# Residue replacements in a minibinder against molybdopterin synthase

The binder covers a patch of helix, loop and strand on the molybdopterin synthase catalytic subunit from a Saprospiraceae bacterium, where aromatic and other nonpolar side chains lie among charged ones. All structures and binding outcomes described here are computed, and none comes from an experiment.

Target sequence: MESQIHLTDLPLDPSGIHQYLSTPASGGIVVFTGTVRDHNQDLRVIRLEFEAYEPMAIKEMERLAQVCSEQWPCHRIAIHHRLGILGVGEIPVVIGVSTAHRQEAFAACQFLIDALKVHVPIWKKEVFTDGSQWVSAHP

Starting binder, 75 residues: SMSQYDHLLRLARKRNEISEQEAAERVRQFYRANGIEEADEVKIQAQFTPKGIRLTLEQPNGKVFLGEAILPKGQ

Predicted structure:
Amino acid sequence: MESQIHLTDLPLDPSGIHQYLSTPASGGIVVFTGTVRDHNQDLRVIRLEFEAYEPMAIKEMERLAQVCSEQWPCHRIAIHHRLGILGVGEIPVVIGVSTAHRQEAFAACQFLIDALKVHVPIWKKEVFTDGSQWVSAHP
Amino acid sequence: SMSQYDHLLRLARKRNEISEQEAAERVRQFYRANGIEEADEVKIQAQFTPKGIRLTLEQPNGKVFLGEAILPKGQ
Repeated sequence: MESQIHLTDLPLDPSGIHQYLSTPASGGIVVFTGTVRDHNQDLRVIRLEFEAYEPMAIKEMERLAQVCSEQWPCHRIAIHHRLGILGVGEIPVVIGVSTAHRQEAFAACQFLIDALKVHVPIWKKEVFTDGSQWVSAHP
Repeated sequence: SMSQYDHLLRLARKRNEISEQEAAERVRQFYRANGIEEADEVKIQAQFTPKGIRLTLEQPNGKVFLGEAILPKGQ
């Protein structure tokens, strides 16, 4: 199993990630793209801000890829997260998995996004039009 | 291996047994155990909160990371 773990303050590239996941042996590719919504509950979003202690965040994402590959026969795993300031419609996260068949790709991809939101120390600040801010210890 | 989030939850559960300074030192040791060579150069503050623990990391370049772990209800 190969993995590509990336933290960057530059825009993510979902199509490039999809191409990384393609292998001749892969009959299933699943890619999750998170996008910044214009609201959360009844509050309108101006922006999200993502921060991480990058050495530890990378180690946690590497651990998740390893755990994932122990549960499903993954060919390639991509975990890319953007840091810094993101506006509505911008992409903070892209997660993808390639496998021999689609069932494993769906299961593995869902595991990775769920586990990333629990275990990876990426801090999210949401800034709203009414001047309020919410801070979460997870992306 | 244990995630940073789970480690922070364990520290929050020990709020009556250890100080905030000891919690911060255990975070540093957790980073060392995970191969983070830069851990000795980071200023680490831990704060016990009503819901868990808050972490402040100031890196040598001045960048600050703020993190938090929240205990499940009923803990």

Initially, binder helix 2 and the following loop gather around target Met56, while binder Tyr31, Ile36, Val42, Leu57, Gln59 and Phe65 surround target Tyr53. The binder's amino-terminal region meets target His119. Each mutant is made from, and compared with, the incumbent, meaning the best design so far. Replacements always refer to the binder.

## p.Ile36Leu

Should p.Ile36Leu be adopted, the target is predicted to be held far more weakly. Binder Ile36, in the loop after helix 2, rests against target Tyr53, Pro55, Met56 and Lys59. Leucine is the same size but branches farther from the backbone, and the mutant cannot be placed reliably on the target, suggesting that shape matters here. Ile36 stays.

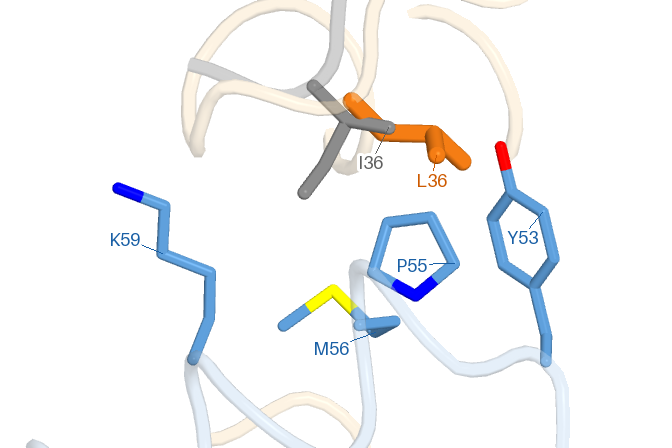
Close-up of p.Ile36Leu laid onto the earlier pose, with the old side chain gray, the new one orange, and target Tyr53, Pro55, Met56 and Lys59 blue. Each close-up shows one of several predicted models, with close polar atoms joined by dashes; a bond that most other predictions lack is treated as absent in the text.

## p.Asn34Leu

For the binder in complex with the target, p.Asn34Leu is predicted to be a strongly affinity-reducing change. Binder Asn34, in helix 2, lies against target Met56. Although leucine would seem a natural partner for methionine, no dependable bound arrangement emerges. The polar amide may help maintain local structure, and it is retained.

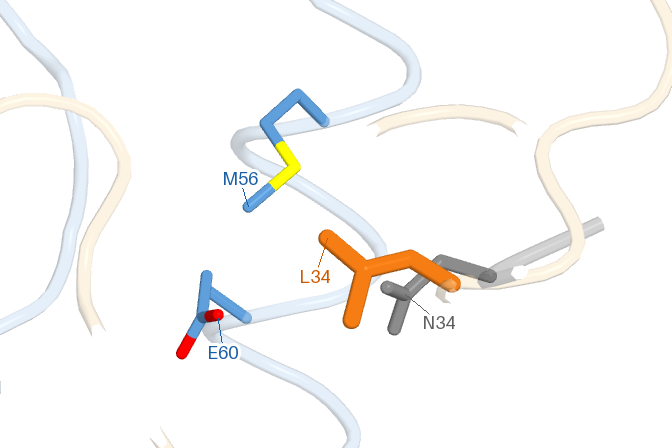
Close-up of p.Asn34Leu with target Met56 and Glu60.

## p.Gln4Tyr + p.Asp6Glu

The short version for p.Gln4Tyr + p.Asp6Glu: better predicted binding. In binder helix 1, Tyr4 preserves glutamine's contacts with target Met56 and Pro121 and its backbone hydrogen bond to target Glu60, and now also leans on Glu60 and target Pro139. Binder Glu6, like the aspartate, only grazes target His119. Elsewhere, binder Tyr5 gains contact with His119 and binder Ile36 loses target Tyr53. The broad ring may cover more surface, but its effect is not isolated. This mutant becomes the incumbent.

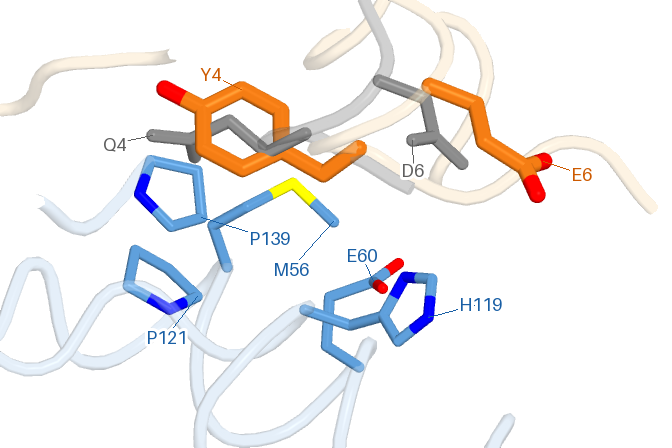
Close-up of p.Gln4Tyr + p.Asp6Glu with target Met56, Glu60, His119, Pro121 and Pro139.

## p.Tyr31Glu

After p.Tyr31Glu, the binder is expected to show a large loss in affinity relative to the incumbent. Binder Tyr31, in helix 2, spans target Tyr53 and Met56, whereas the mutant yields no credible complex. Exchanging a ring for a charge beside these side chains probably costs both packing and hydration. Tyr31 is kept.

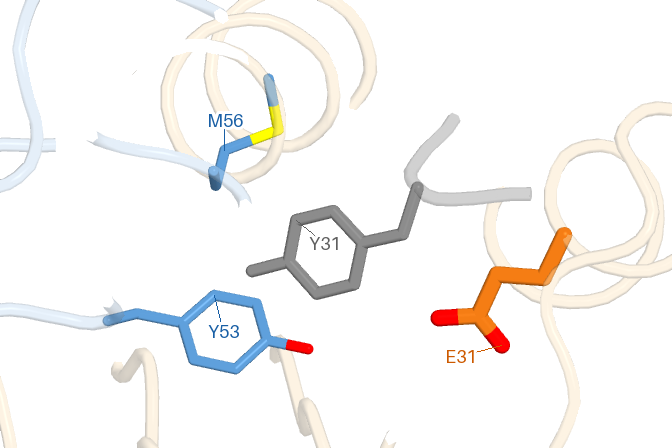
Close-up of p.Tyr31Glu laid onto the earlier pose, with target Tyr53 and Met56.

## p.Lys63Trp + p.Leu66Ile

With p.Lys63Trp + p.Leu66Ile, predicted binding weakens sharply. In binder strand 3, Lys63 forms a salt bridge with target Glu54, while tryptophan finds no lasting partner. Binder residue 66 switches from target Trp123 to Tyr53. Binder Ile36 regains Tyr53, and binder Asn34 loses target Met56. The missing charge pair may contribute, though the two effects cannot be separated. Neither replacement is kept.

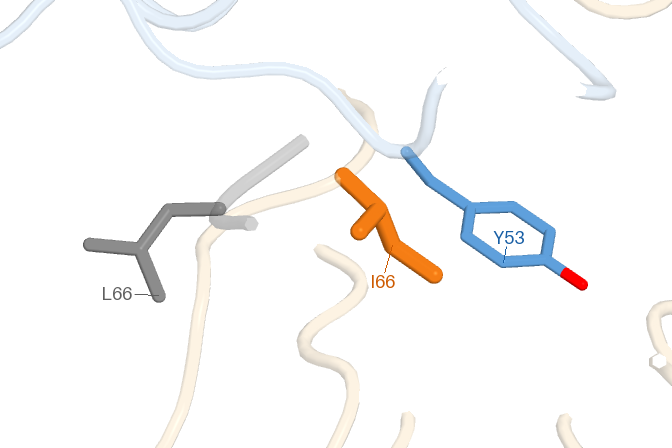
Close-up of p.Leu66Ile with target Tyr53, the old binder laid onto the new pose.

## p.Val42Phe + p.Glu68Trp

With p.Val42Phe + p.Glu68Trp in place, computed binding falls steeply. Binder loop residue 42 still meets target Tyr53. In strand 3, binder residue 68 trades a backbone-to-backbone hydrogen bond with target His138 for packing against target Val135, Ser136 and Ala137. Target Tyr53 gains binder Ile36 and a hydrogen bond from binder Glu38 but loses binder Leu57, and Ile36 leaves target Lys59. The added bulk may disturb the existing fit. The incumbent stands.

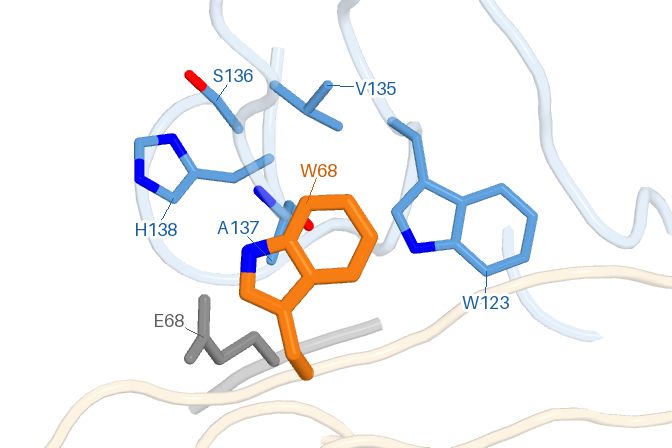
Close-up of p.Glu68Trp with target Trp123, Val135, Ser136, Ala137 and His138.

## p.Tyr5Asn + p.Phe65Ile + p.Gly67Glu

Should p.Tyr5Asn + p.Phe65Ile + p.Gly67Glu be adopted, the target is predicted to be held more tightly. In helix 1, binder Tyr5 lies against target Val118, His119 and Pro139, whereas asparagine only brushes that area. In strand 3, binder Ile65 keeps target Glu51, Ala52 and Tyr53 but gives up Pro121 and Trp123. The faint contacts of binder residue 67 move from target His138 and Pro139 to Tyr53 and Pro121, and binder Asn34 loses target Met56. These sparser contacts do not explain the gain. All three replacements carry forward.

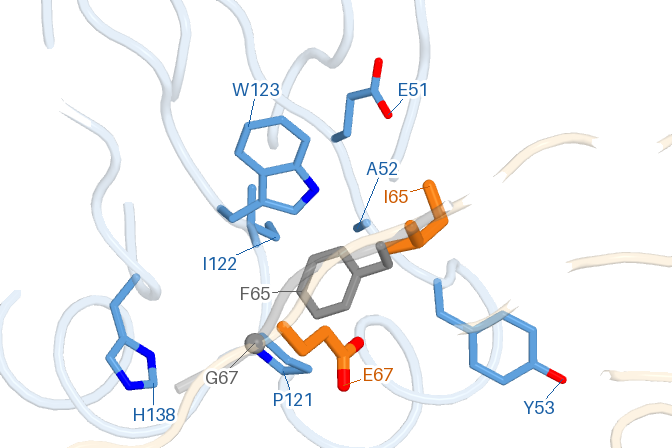
Close-up of p.Phe65Ile + p.Gly67Glu with target residues including Glu51, Ala52, Tyr53, Pro121 and Trp123.

## p.Leu66Glu

In the modelled complex, p.Leu66Glu is an affinity-enhancing change. Leucine and glutamate alike only skim target Trp123 from strand 3. However, neighbouring binder Glu67 now settles against Trp123, while binder Val42 loses target Tyr53. The benefit may be indirect, arising from a small strand adjustment or from the added negative charge. Glu66 joins the incumbent.

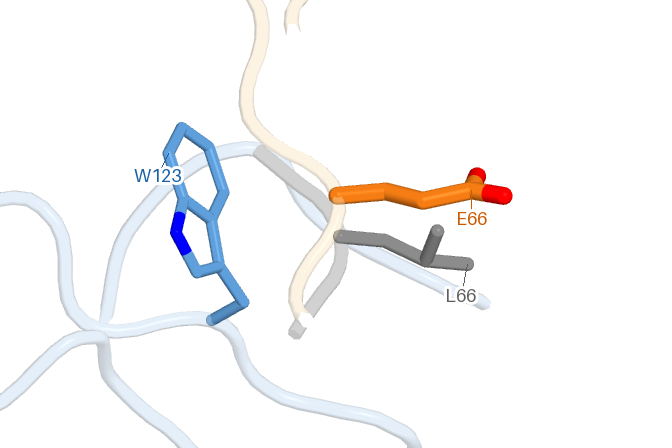
Close-up of p.Leu66Glu with target Trp123.

## p.Arg10Glu + p.Lys14Glu

In short, p.Arg10Glu + p.Lys14Glu is expected to bind better. Neither helix 1 position has a persistent target contact before or after. Nearby, binder Asn5 gains a hydrogen bond to the backbone of target Val118, and binder Asn5 and Glu6 both close against target His119. The charge reversals may act through longer-range electrostatics or the seating of the helix. Both are retained.

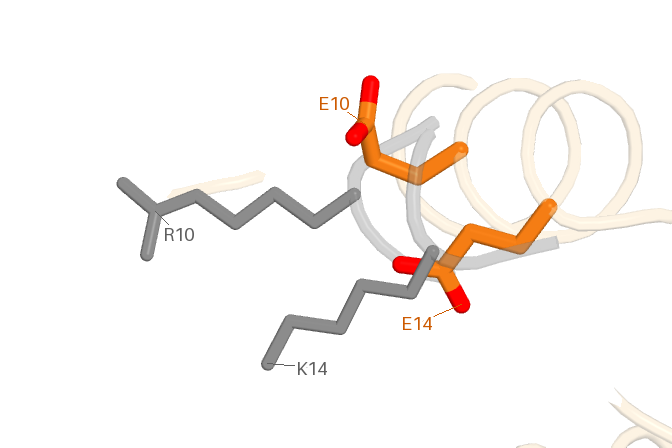
Close-up of p.Arg10Glu + p.Lys14Glu, with no target residue near enough to draw.

## p.Phe30His + p.Tyr31Trp + p.Glu66Trp

After p.Phe30His + p.Tyr31Trp + p.Glu66Trp, the binder shows a large predicted loss in affinity. In the incumbent, Phe30 and Tyr31 of helix 2 cover target Met56, Tyr31 also meets target Tyr53, and the backbone of binder Glu66 hydrogen-bonds to target Glu51. The mutant has no trustworthy placement, possibly because a more polar ring and a larger one spoil the fit around Met56. All three replacements are discarded.

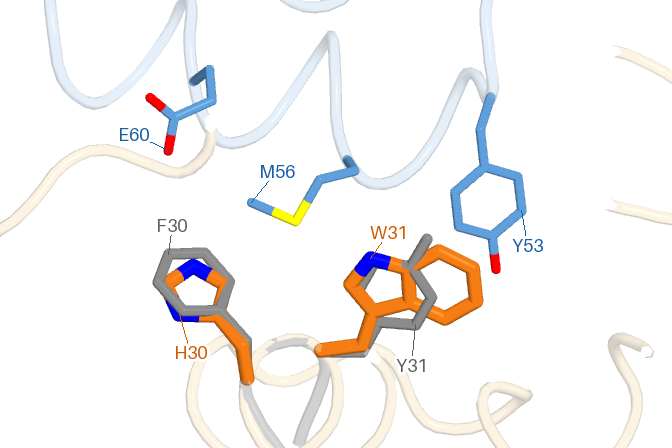
Close-up of p.Phe30His + p.Tyr31Trp with target Tyr53, Met56 and Glu60.

## p.Tyr4Arg + p.Ile36Tyr + p.Glu67Met

With p.Tyr4Arg + p.Ile36Tyr + p.Glu67Met, modelled binding weakens greatly. Beforehand, binder Tyr4 contacts target Met56, Glu60 and Pro121, binder Ile36 contacts target Pro55, Met56 and Lys59, and binder Glu67 contacts target Trp123. The mutant's bound geometry is uncertain. Sensitivity at binder position 36 would agree with the leucine result, but any of the replacements could contribute. The incumbent is unchanged.

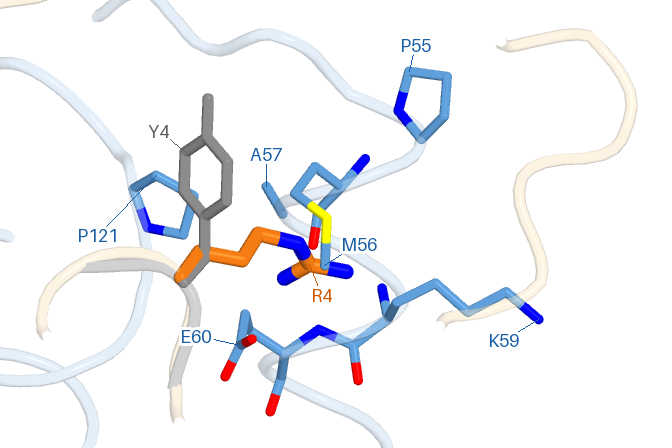
Close-up of p.Tyr4Arg laid onto the earlier pose, with target residues including Met56, Glu60 and Pro121.

## p.Gly35Trp

With p.Gly35Trp in place, predicted binding falls a long way. Binder Gly35, in the loop after helix 2, lightly touches target Lys59, while tryptophan makes no stable contact. The binder shifts, separating its Asn5 from packing with target His119 and its Asn34 from target Met56. Glycine may allow a turn that tryptophan cannot readily adopt, and it stays.

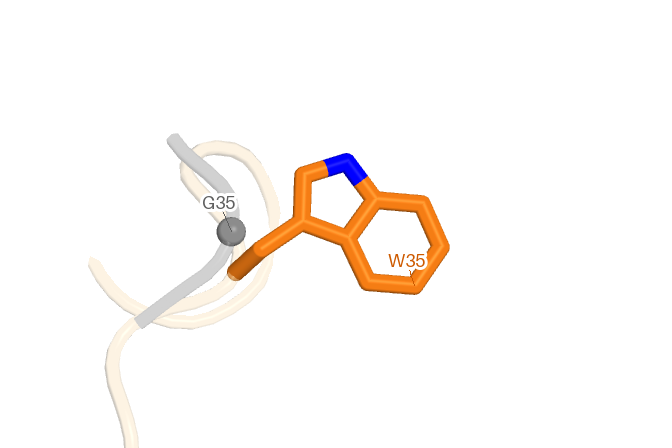
Close-up of p.Gly35Trp, with no target residue within drawing range.

## p.Gln59Trp + p.Glu67Val

Should p.Gln59Trp + p.Glu67Val be adopted, a far weaker hold on the target is expected. Binder Gln59, in strand 2, rests on target Tyr53, and binder Glu67 on target Trp123. No reliable complex is obtained for the mutant. Tryptophan might crowd the first site, or the short valine might fail to reach the second. Neither is adopted.

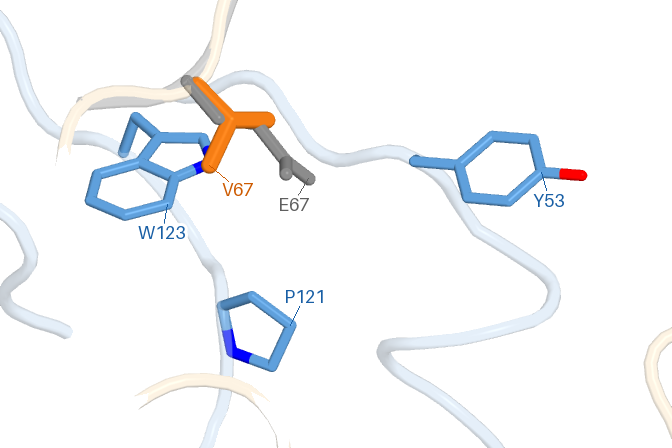
Close-up of p.Glu67Val laid onto the earlier pose, with target Tyr53, Pro121 and Trp123.

## p.Gln59Glu

For the bound complex, p.Gln59Glu is computed to be an affinity-reducing change. The similarly shaped glutamate keeps contact with target Tyr53, and binder Lys63 gains a hydrogen bond to the backbone of target Ala52. However, binder Asn5 loses its bond to target Val118, and binder Asn5 and Glu6 loosen from target His119. A charge beside Tyr53 may be less well tolerated than a neutral amide. The binder keeps Gln59.

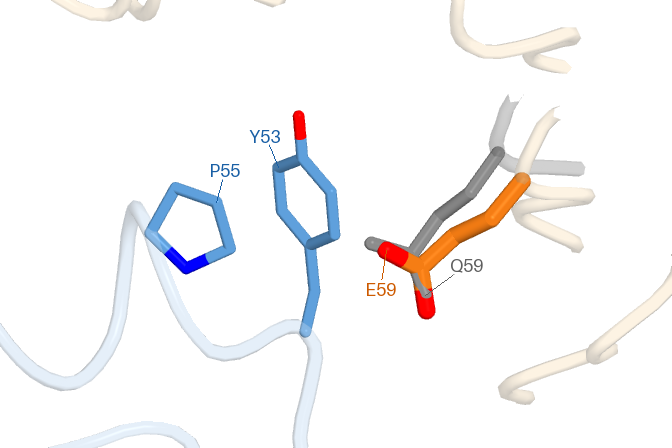
Close-up of p.Gln59Glu with target Tyr53 and Pro55.

## p.Tyr31Trp + p.Lys63Met

The short version for p.Tyr31Trp + p.Lys63Met: much worse predicted binding. Binder Trp31 meets target Tyr53 and Met56, as tyrosine does. Binder Lys63 by now only grazes target Glu54, and methionine has no consistent partner. These modest differences do not account for so large a loss, although ring size or the removed charge could matter. The incumbent remains.

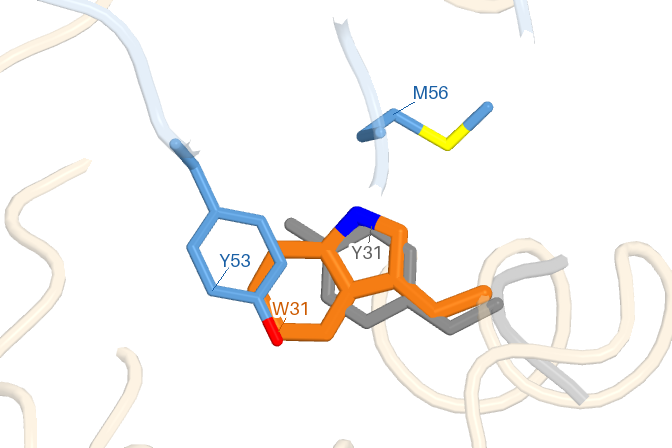
Close-up of p.Tyr31Trp with target Tyr53 and Met56.

## p.Asn34Ile + p.Glu67Gln

After p.Asn34Ile + p.Glu67Gln, expected affinity lies far below the incumbent's. Binder Ile34 keeps target Met56 and adds both packing and a backbone hydrogen bond to target Lys59, which binder Ile36 relinquishes. Binder Gln67 still lies against target Trp123. The result echoes that of leucine at binder position 34, though neutralising Glu67 may also contribute. The pair is set aside.

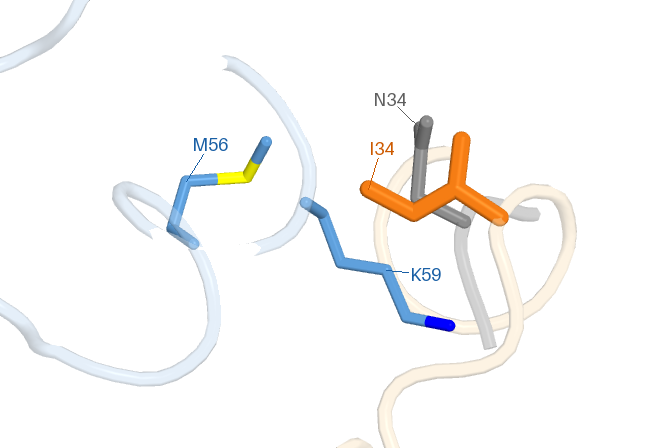
Close-up of p.Asn34Ile with target Met56 and Lys59.

## p.Glu6Asp

With p.Glu6Asp, predicted binding weakens. Restoring the starting residue in helix 1 reduces packing against target His119 to a glancing touch, and binder Asn5 also loses its packing there. Because the charge is unchanged, glutamate's extra methylene probably supplies useful reach. Glu6 is retained.

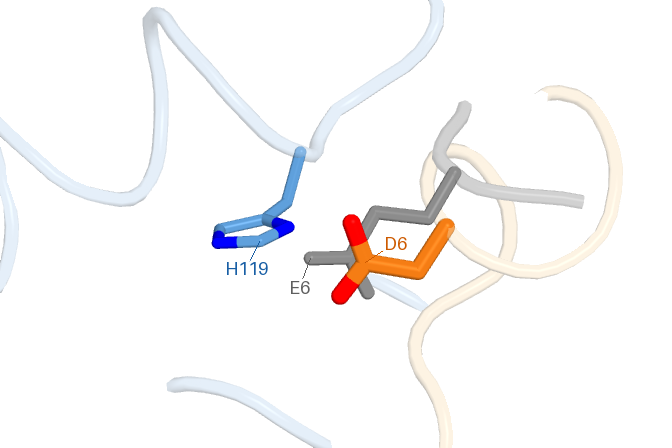
Close-up of p.Glu6Asp with target His119.

## The resulting design

The best design is the incumbent established by p.Arg10Glu + p.Lys14Glu, and it is predicted to bind far better than the starting binder. In full, it carries p.Gln4Tyr + p.Tyr5Asn + p.Asp6Glu + p.Arg10Glu + p.Lys14Glu + p.Phe65Ile + p.Leu66Glu + p.Gly67Glu.

Final sequence: SMSYNEHLLELARERNEISEQEAAERVRQFYRANGIEEADEVKIQAQFTPKGIRLTLEQPNGKVIEEEAILPKGQ

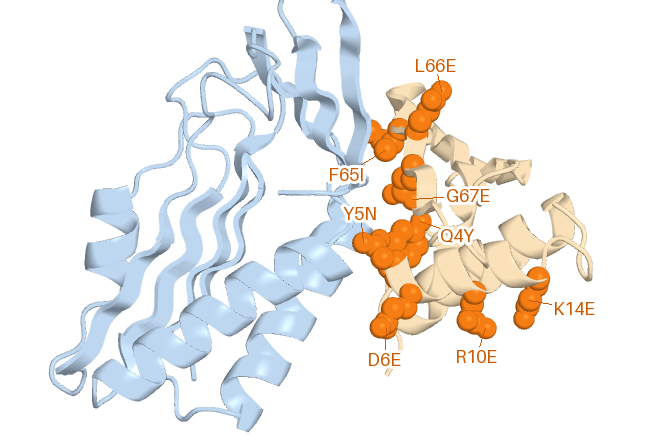
The whole final complex, with the target pale blue, the binder pale orange and side chains that differ from the start as orange spheres.

## What the target wants from a binder

The predictions favor a closely fitted, uncharged cover for target Met56, made from binder Tyr4, Phe30 and Tyr31, the amide of Asn34 and the branched Ile36. Target Tyr53 is enclosed by binder Tyr31, Leu57, Ile65 and a neutral Gln59, with a hydrogen bond from binder Glu38.

Polar side chains suit the edge of the site. Binder Ser3 hydrogen-bonds to target His119, binder Asn5 bonds to the backbone of target Val118, and glutamate is preferred to aspartate at binder position 6. In strand 3, binder Glu66 offers its backbone to target Glu51, and binder Glu67 rests on target Trp123. Glutamates at binder positions 10, 14, 66 and 67 accompany predicted gains, although only Glu66 is introduced alone.

The predictions disfavor glutamate at binder positions 31 and 59, branched hydrophobic residues at 34, and even leucine at 36. Added bulk also calls for caution, since every mutant that introduces tryptophan, usually alongside other replacements, is predicted to bind far more weakly.